The target is Pcc1, a protein from the red alga Galdieria that is annotated as a transcription factor. The binder is an 89-residue minibinder that meets it mainly through beta strands and their loops.

Target sequence: MESESSTWPCYEEHWVPFASPDLALVALKSIQADPELRPNQVKRILSVQDNSLHVQLYAKDERALRMALQSLQQMIYVVQTAITWFSTDYWKTAA

Starting binder: SSSRRWRVFIIPLAAKAESPRKVPAGEYDVPLKWRVNGELREARSTATLRADGSVTLDDRPVPDDVKLVAAEARDSKGEPVVFVFMPVQ

Predicted starting complex, target first:
Amino acid sequence: MESESSTWPCYEEHWVPFASPDLALVALKSIQADPELRPNQVKRILSVQDNSLHVQLYAKDERALRMALQSLQQMIYVVQTAITWFSTDYWKTAA
Amino acid sequence: SSSRRWRVFIIPLAAKAESPRKVPAGEYDVPLKWRVNGELREARSTATLRADGSVTLDDRPVPDDVKLVAAEARDSKGEPVVFVFMPVQ
Repeated sequence: MESESSTWPCYEEHWVPFASPDLALVALKSIQADPELRPNQVKRILSVQDNSLHVQLYAKDERALRMALQSLQQMIYVVQTAITWFSTDYWKTAA
Repeated sequence: SSSRRWRVFIIPLAAKAESPRKVPAGEYDVPLKWRVNGELREARSTATLRADGSVTLDDRPVPDDVKLVAAEARDSKGEPVVFVFMPVQ
């Protein structure tokens, strides 16, 4: 058994709520389509549980972890904005 | 002074399709939307997506201090997506 903590000693875990499992899945697919910039320094595991996107970040050092978290926060912000601004109901009422 | 570099994200709003596919390289008429002081602004413009993943957005209608612009579009199968454009540092 290879330990994740000996290869990837830095770790953060986040749960990001969405209005439905379908919207959490949109977030998963959008983020997974954007490839990990430094796969030798960061491991990113994404899944959907109920209405939430579950994010697990492993990194070789604190700098790599912070960079990965910043990138992830940007992608989550982008997805949440798209859901909020561009849902069919929102756009039809914003005319 | 209005020619900023932009990065594009593609958000597949119709999630039941299999993994989102690449939007083909090409020129797209885009109904840009952004917010100023909470108010929604709109303008028609053009985005050029290139095969190498780079993008050029005609951002002349977009004020220089805007950091997020988005547009509804369709992928190659006609499914709705949202382009989200953000300036590159």

The site on Pcc1 is helical. One stretch supplies Asp22, Leu25, Val26, Lys29 and Ser30. Another, largely hydrophobic, supplies Gln74, Tyr77, Val78, Val79, Thr81, Ala82, Ile83, Trp85 and Phe86.

All structures and changes in binding here come from computation, not experiment. Every replacement is in the binder, and each variant is built on and compared with the current lead, initially the starting design.

What does Ile11→Tyr/Val84→Phe do?

Prediction: The pair is expected to reduce affinity sharply, and no reliable complex emerges. In the starting design, strand residue Ile11 rests against the target's Val78, Val79 and Ala82, while the binder's Val84 also meets Val78. Two aromatic rings may be too bulky for this closely fitted patch, though either could be responsible.

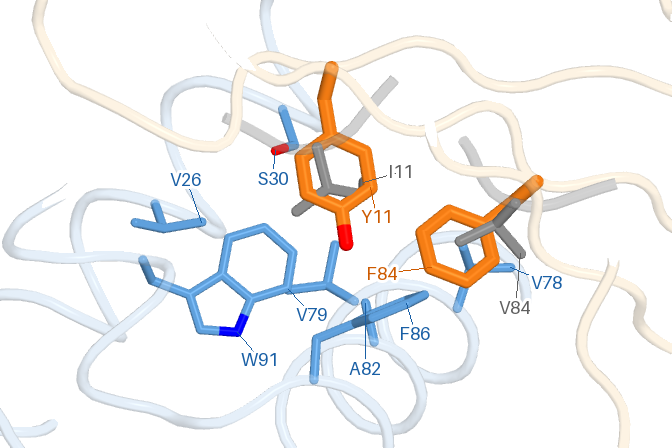
Ile11→Tyr/Val84→Phe near target Val78, Val79 and Ala82, with old side chains in gray, new ones in orange and target residues in blue. Each close-up shows one of several predicted models, with close polar atoms joined by dashes; the text goes by what most predictions agree on, which may be fewer bonds.

How does Ala17→Asp/Glu72→Asp fare?

Prediction: Predicted binding is weaker. The binder's loop loses the backbone hydrogen bond from position 17 to target Lys29. On the fifth strand, Glu72 lies against target Phe86 and Trp91, whereas Asp only grazes Tyr90. Asp keeps the charge but is one methylene shorter, so reach may matter here.

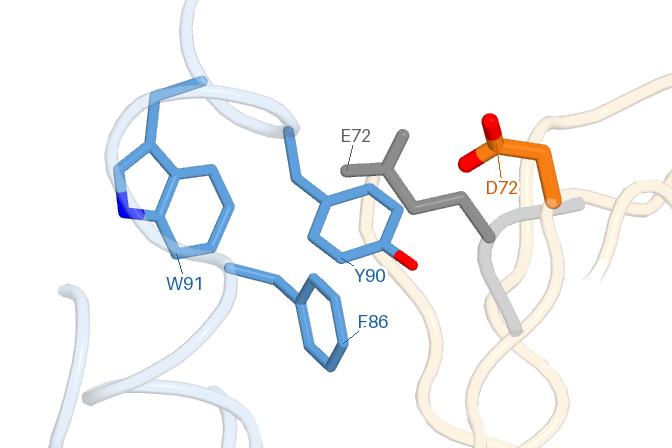
Glu72→Asp beside target Phe86, Tyr90 and Trp91.

What happens with Leu13→Ile/Lys33→Arg?

Prediction: This variant is predicted to diminish binding. Loop position 13 trades the target's Phe86 for Tyr90 and Trp91, and the binder's Ile11 gains target Trp91 but loses Ala82. Arg33 keeps the lysine's contact with Phe86 and adds a hydrogen bond to the backbone of target Trp85, which apparently does not make up for the rearrangement.

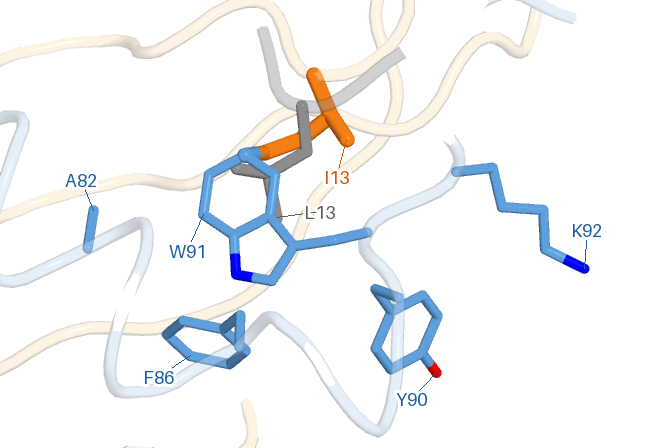
Leu13→Ile among target Phe86, Tyr90 and Trp91.

What about Arg7→Ser/Lys33→Glu?

Prediction: The combination is predicted to be severely damaging, leaving the binder without a dependable placement. In the current lead, strand residue Arg7 forms a salt bridge with target Asp34, and Lys33 lies against target Phe86. Serine cannot form that bridge, and glutamate brings a negative charge on a shorter chain. This variant cannot separate the two effects.

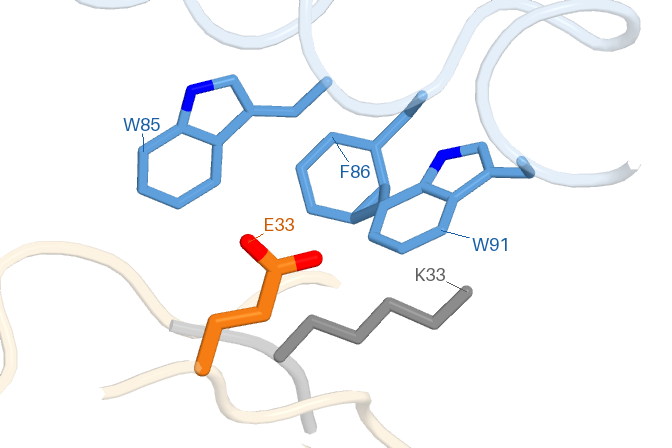
Lys33→Glu near target Trp85 and Phe86, with the variant overlaid on the earlier design's pose.

How does the binder respond to Pro12→Gly/Leu68→Ala/Glu72→Asp?

Prediction: Predicted binding is much weaker, with no trustworthy arrangement of the two proteins. All three replacements trim residues that touch the target: Pro12 at Ser30, Leu68 at Tyr77, Thr81 and Trp85, and Glu72 at Phe86 and Trp91. Glycine also frees a backbone that proline restrains, so lost surface and added flexibility could both contribute.

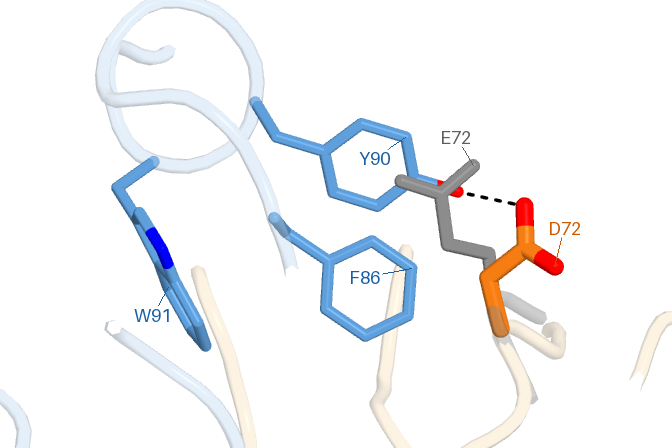
Glu72→Asp with target Phe86, Tyr90 and Trp91 nearby.

What comes of Ile11→Val/Asp65→Gly/Val88→Glu?

Prediction: These replacements are expected to enhance affinity, and the variant becomes the current lead. Val11 keeps the target's Val79 and Ala82 but lets go of Val78, while the binder's Lys33 gains contact with target Trp85. Loop positions 65 and 88 make no lasting contact before or after. A slightly smaller side chain at 11 may let the surfaces settle together, but the loop changes could matter too.

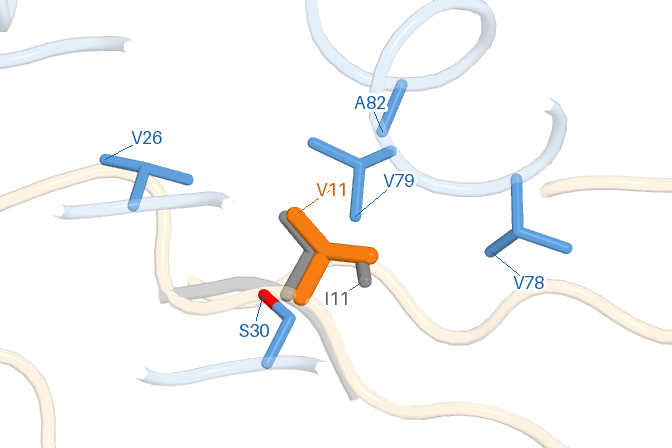
Ile11→Val facing target Val78, Val79 and Ala82.

What is the effect of Ala15→Glu/Ala70→Gln?

Prediction: A large drop in affinity is expected, and the complex cannot be modelled with confidence. Loop residue Ala15 makes a backbone hydrogen bond to target Lys29, and strand residue Ala70 nestles against target Trp85 and Phe86. Both alanines lie close to the target, where longer polar side chains may not fit.

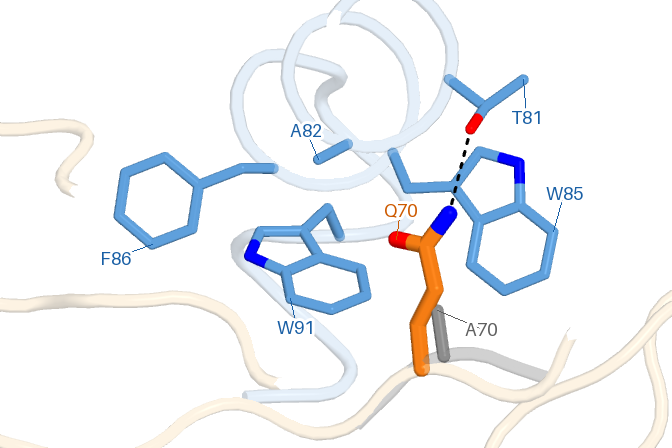
Ala70→Gln next to target Trp85 and Phe86.

And Lys16→Tyr/Ala70→Lys/Pro80→Thr?

Prediction: This set is predicted to be highly damaging, and yields no convincing complex. In the current lead, Lys16 brushes target Lys29 and Pro80 leans on target Tyr90. The binder's Ala70 again gives way to a long polar residue, suggesting limited room beside target Trp85 and Phe86, although neither variant tests that position alone.

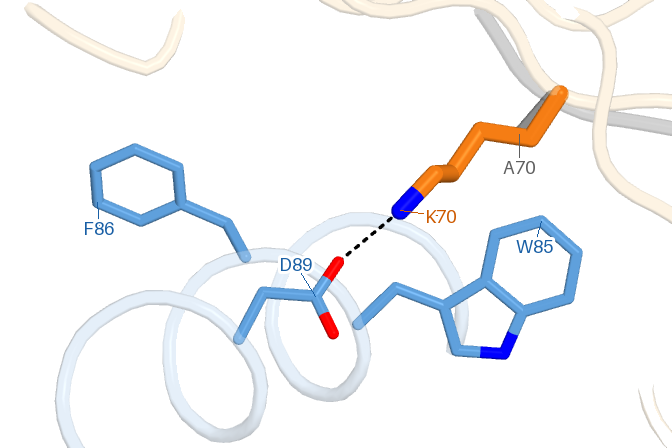
Ala70→Lys near target Trp85, Phe86 and Asp89.

Where does Leu68→His/Pro80→Val lead?

Prediction: Binding is predicted to fall steeply, with the binder's position left uncertain. Histidine puts a rigid, polar ring in the loop where leucine fits against target Tyr77, Thr81 and Trp85. Valine removes the proline that meets target Tyr90 and constrains the binder's sixth strand. Either could disturb the fit.

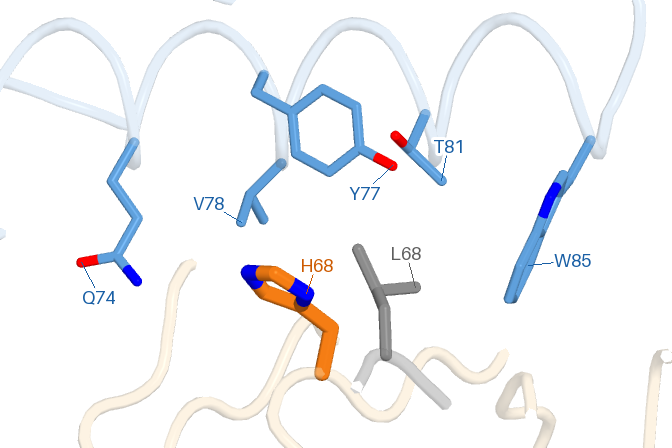
Leu68→His beside target Tyr77, Thr81 and Trp85.

How does Leu13→Tyr/Ala15→Val compare?

Prediction: Predicted binding is far weaker. Tyr13 leaves target Phe86 for Tyr90 and Trp91, hydrogen bonding to Tyr90, while Val15 loses the backbone bond to target Lys29. The binder's Val11 also loses target Val79, and its Val82 moves from target Ala82 to Tyr90. The new contacts seem a poor exchange for those on the helices.

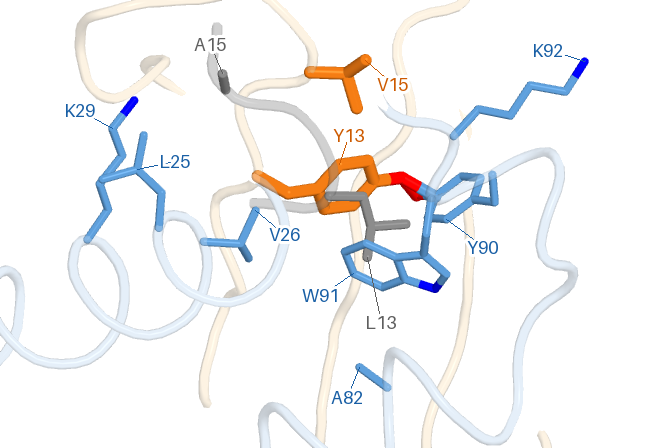
Leu13→Tyr/Ala15→Val with target Lys29, Tyr90 and Trp91.

What follows from Pro12→Ile/Leu68→Trp?

Prediction: The pair is predicted to diminish binding greatly. Yet Ile12 keeps contact with target Ser30 and adds a backbone hydrogen bond to it, and Trp68 adds target Val78 to the leucine's partners. Elsewhere, the binder's Phe9 shifts from target Gln74 to Asp34, and its Met86 loses target Tyr77. The large indole may displace its neighbors, but the contacts do not clearly explain so large a loss.

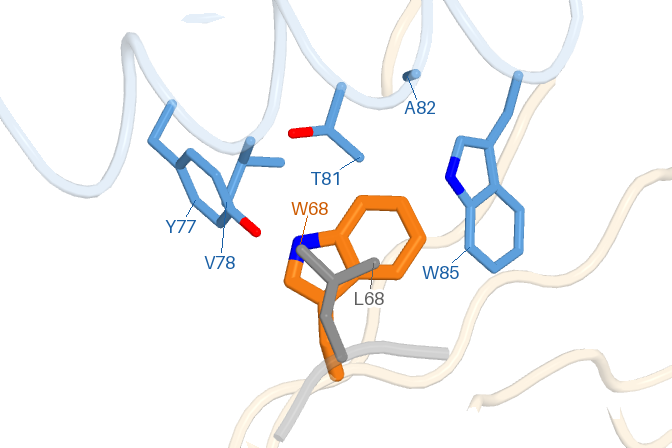
Leu68→Trp against target Tyr77, Val78, Thr81 and Trp85.

What does Phe9→Asp/Arg35→Phe bring?

Prediction: Affinity is expected to suffer badly, and no credible binding geometry is found. On the first strand, Phe9 covers the target's Gln74, Met75 and Val78, so aspartate would put a charge on a mostly nonpolar surface. That is a plausible cause, though exchanging the binder's flexible Arg35 for a ring beside target Trp85 may contribute.

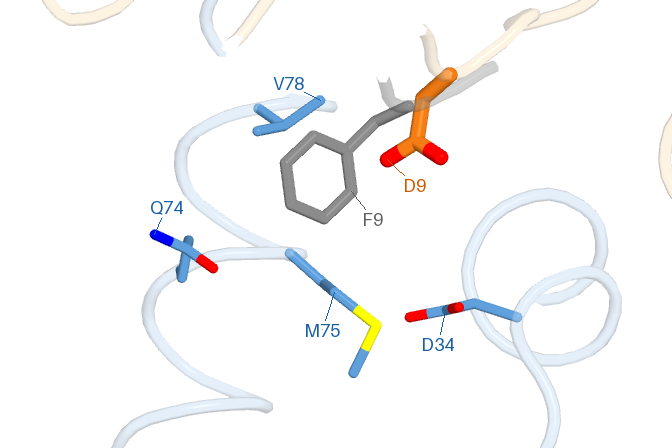
Phe9→Asp near target Gln74, Met75 and Val78, with the variant superimposed on the earlier design's pose.

How does Leu13→Phe/Arg74→Lys turn out?

Prediction: It is predicted to be damaging. Like Ile and Tyr before it, Phe13 moves from target Phe86 to Tyr90 and Trp91. The binder's strand position 74 loses a faint touch on target Tyr90, and its Lys33 loses target Trp85. The recurring shift suggests that leucine's shape suits position 13, though each alternative arrives with another replacement.

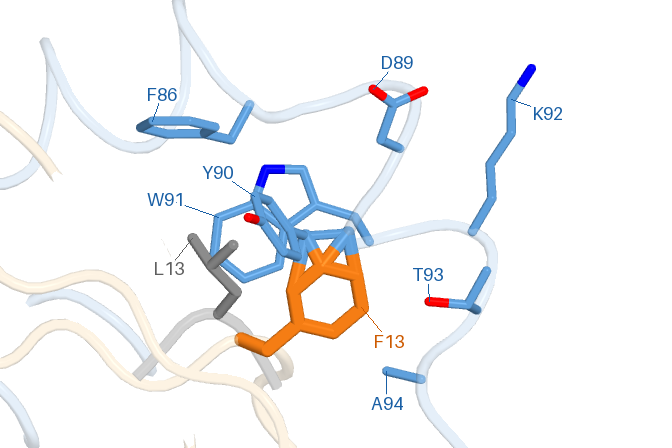
Leu13→Phe near target Phe86, Tyr90 and Trp91.

What happens with Arg35→Glu/Leu68→Thr?

Prediction: Predicted binding is stronger, making this the current lead. Glu35 still lies against target Trp85 despite the reversed charge. Thr68 keeps target Tyr77 and Trp85, gives up Thr81 and gains a hydrogen bond to Tyr77, while the binder's Phe9 loses target Met75. Threonine's methyl and hydroxyl plausibly suit a partner that is both aromatic and polar, but the gain belongs to the pair.

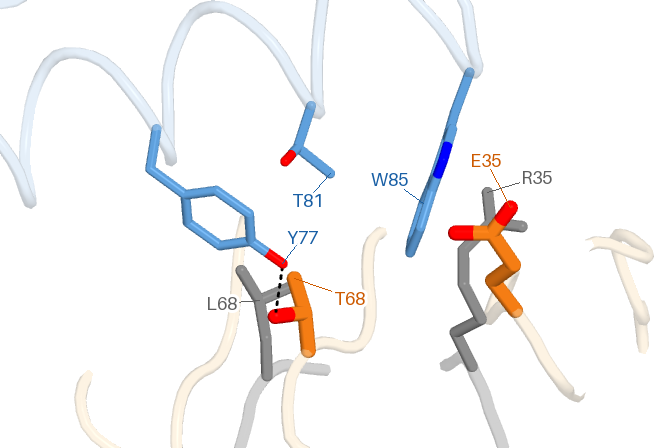
Leu68→Thr/Arg35→Glu alongside target Tyr77, Thr81 and Trp85.

What about Arg21→Thr/Val69→Leu?

Prediction: Both are predicted to be tolerated, with little change, so the current lead stays. Loop position 21 loses glancing contacts with target Ala33 and Pro35, and strand position 69 only skims target Trp85 either way. The binder's Leu13 loses a contact with target Ala82 at no apparent cost. Both replaced positions appear peripheral.

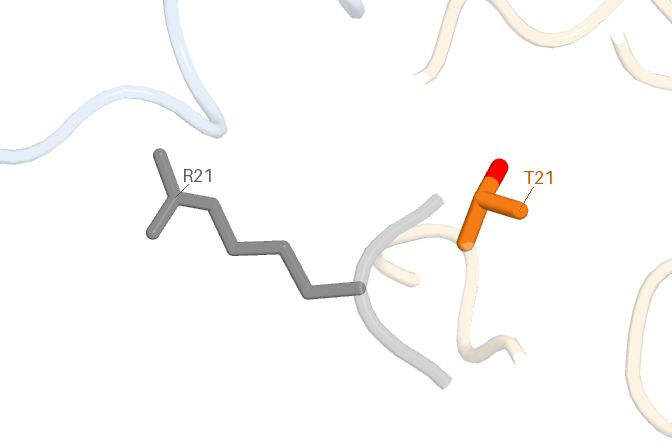
Arg21→Thr, with the old binder overlaid on the new pose and no target residue near enough to show.

How does Lys33→Ile/Thr68→Ile perform?

Prediction: Expected affinity is about the same, and the variant is not carried forward. Position 33 moves from target Phe86 to Trp85. Ile68 gives up the hydrogen bond to target Tyr77 but regains Thr81. The binder's Phe9 and Met86 pick up target Met75 and Val78 respectively, while its Leu13 loses target Ala82. Extra nonpolar contact may offset the missing bond, which is evidently dispensable in this combination.

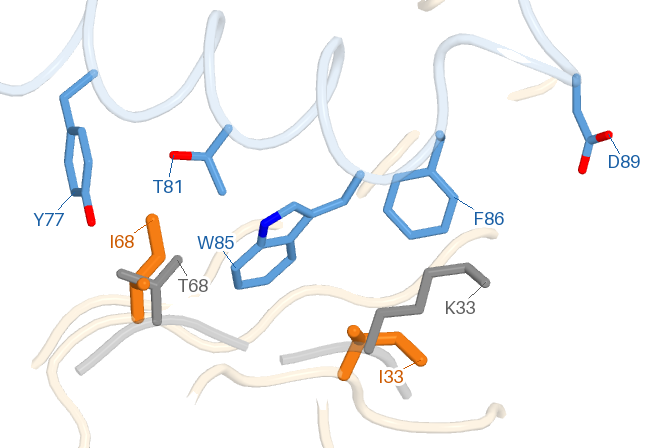
Thr68→Ile/Lys33→Ile by target Tyr77, Thr81, Trp85 and Phe86.

What does Val11→Ile/Leu40→Ile do?

Prediction: Predicted binding is essentially unchanged, and the current lead remains. Ile11 touches target Val78 and Ala82 instead of Val79 and Ala82. Strand position 40 stays on target Trp85, and the binder's Lys33 gains a hydrogen bond to that tryptophan's backbone. Similar aliphatic side chains seem interchangeable here, which cautions against crediting the earlier gain to Val11 alone.

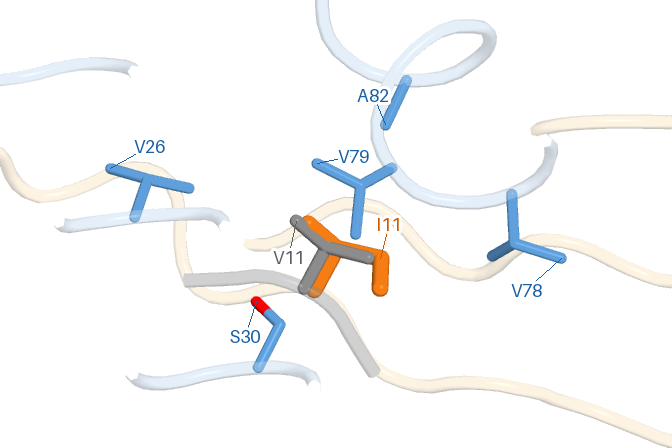
Val11→Ile opposite target Val78, Val79 and Ala82.

What comes of Arg7→Ser/Leu32→Ile?

Prediction: This pair is predicted to boost binding and becomes the current lead. Position 7 loses the hydrogen bond that arginine now makes to target Gln74, and strand position 32 has no stable target contact in either form. The binder's Val11 gains target Val78 and its Lys33 bonds to the backbone of target Trp85, while its Leu13 and Met86 lose target Ala82 and Gln74 respectively. The benefit looks indirect, and the contacts do not settle its cause. Since Ser7 is acceptable here, Lys33→Glu becomes the likelier culprit in the earlier pairing, albeit in a different background.

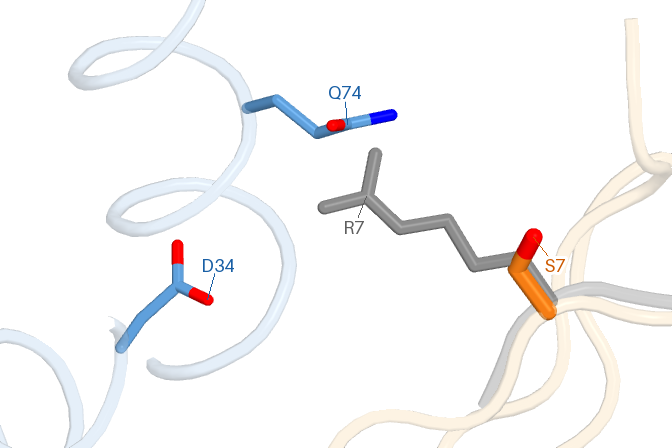
Arg7→Ser near target Asp34 and Gln74.

This variant is the best overall, with a confidently modelled interface and much stronger predicted binding than the starting design. It carries Arg7→Ser/Ile11→Val/Leu32→Ile/Arg35→Glu/Asp65→Gly/Leu68→Thr/Val88→Glu.

Final binder: SSSRRWSVFIVPLAAKAESPRKVPAGEYDVPIKWEVNGELREARSTATLRADGSVTLDDRPVPDGVKTVAAEARDSKGEPVVFVFMPEQ

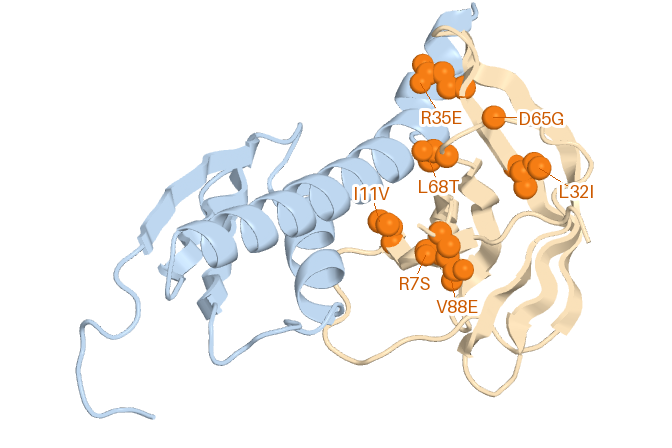
The final complex, with the target in pale blue, the binder in pale orange and side chains that differ from the start as orange spheres.

What, then, does Pcc1 want from a binder? The predictions favor a close hydrophobic fit over the target's Val78, Val79 and Ala82, supplied by the binder's Phe9, Val or Ile at 11, Val82 and Val84. Around target Trp85 and Phe86, they favor a small Ala70, surrounded by Lys or Ile at 33, Glu35, Leu or Ile at 40 and a full-length Glu72. Target Tyr77 is served by the binder's Met86 and by Thr or Ile at 68. On the other helix, the binder's Ala15 and Ala17 make backbone hydrogen bonds to target Lys29, and its Lys16 forms a salt bridge with target Asp22.

The predictions also favor keeping the binder's Pro12, Leu13 and Pro80, along with the alanines at 15 and 17. They disfavor rings at binder positions 11, 68 and 84, long polar side chains at 70, acidic residues at 9 and 33, and shortening Glu72. Because replacements always come in groups, these preferences are inferences, firmest where a pattern recurs, as at positions 13 and 70.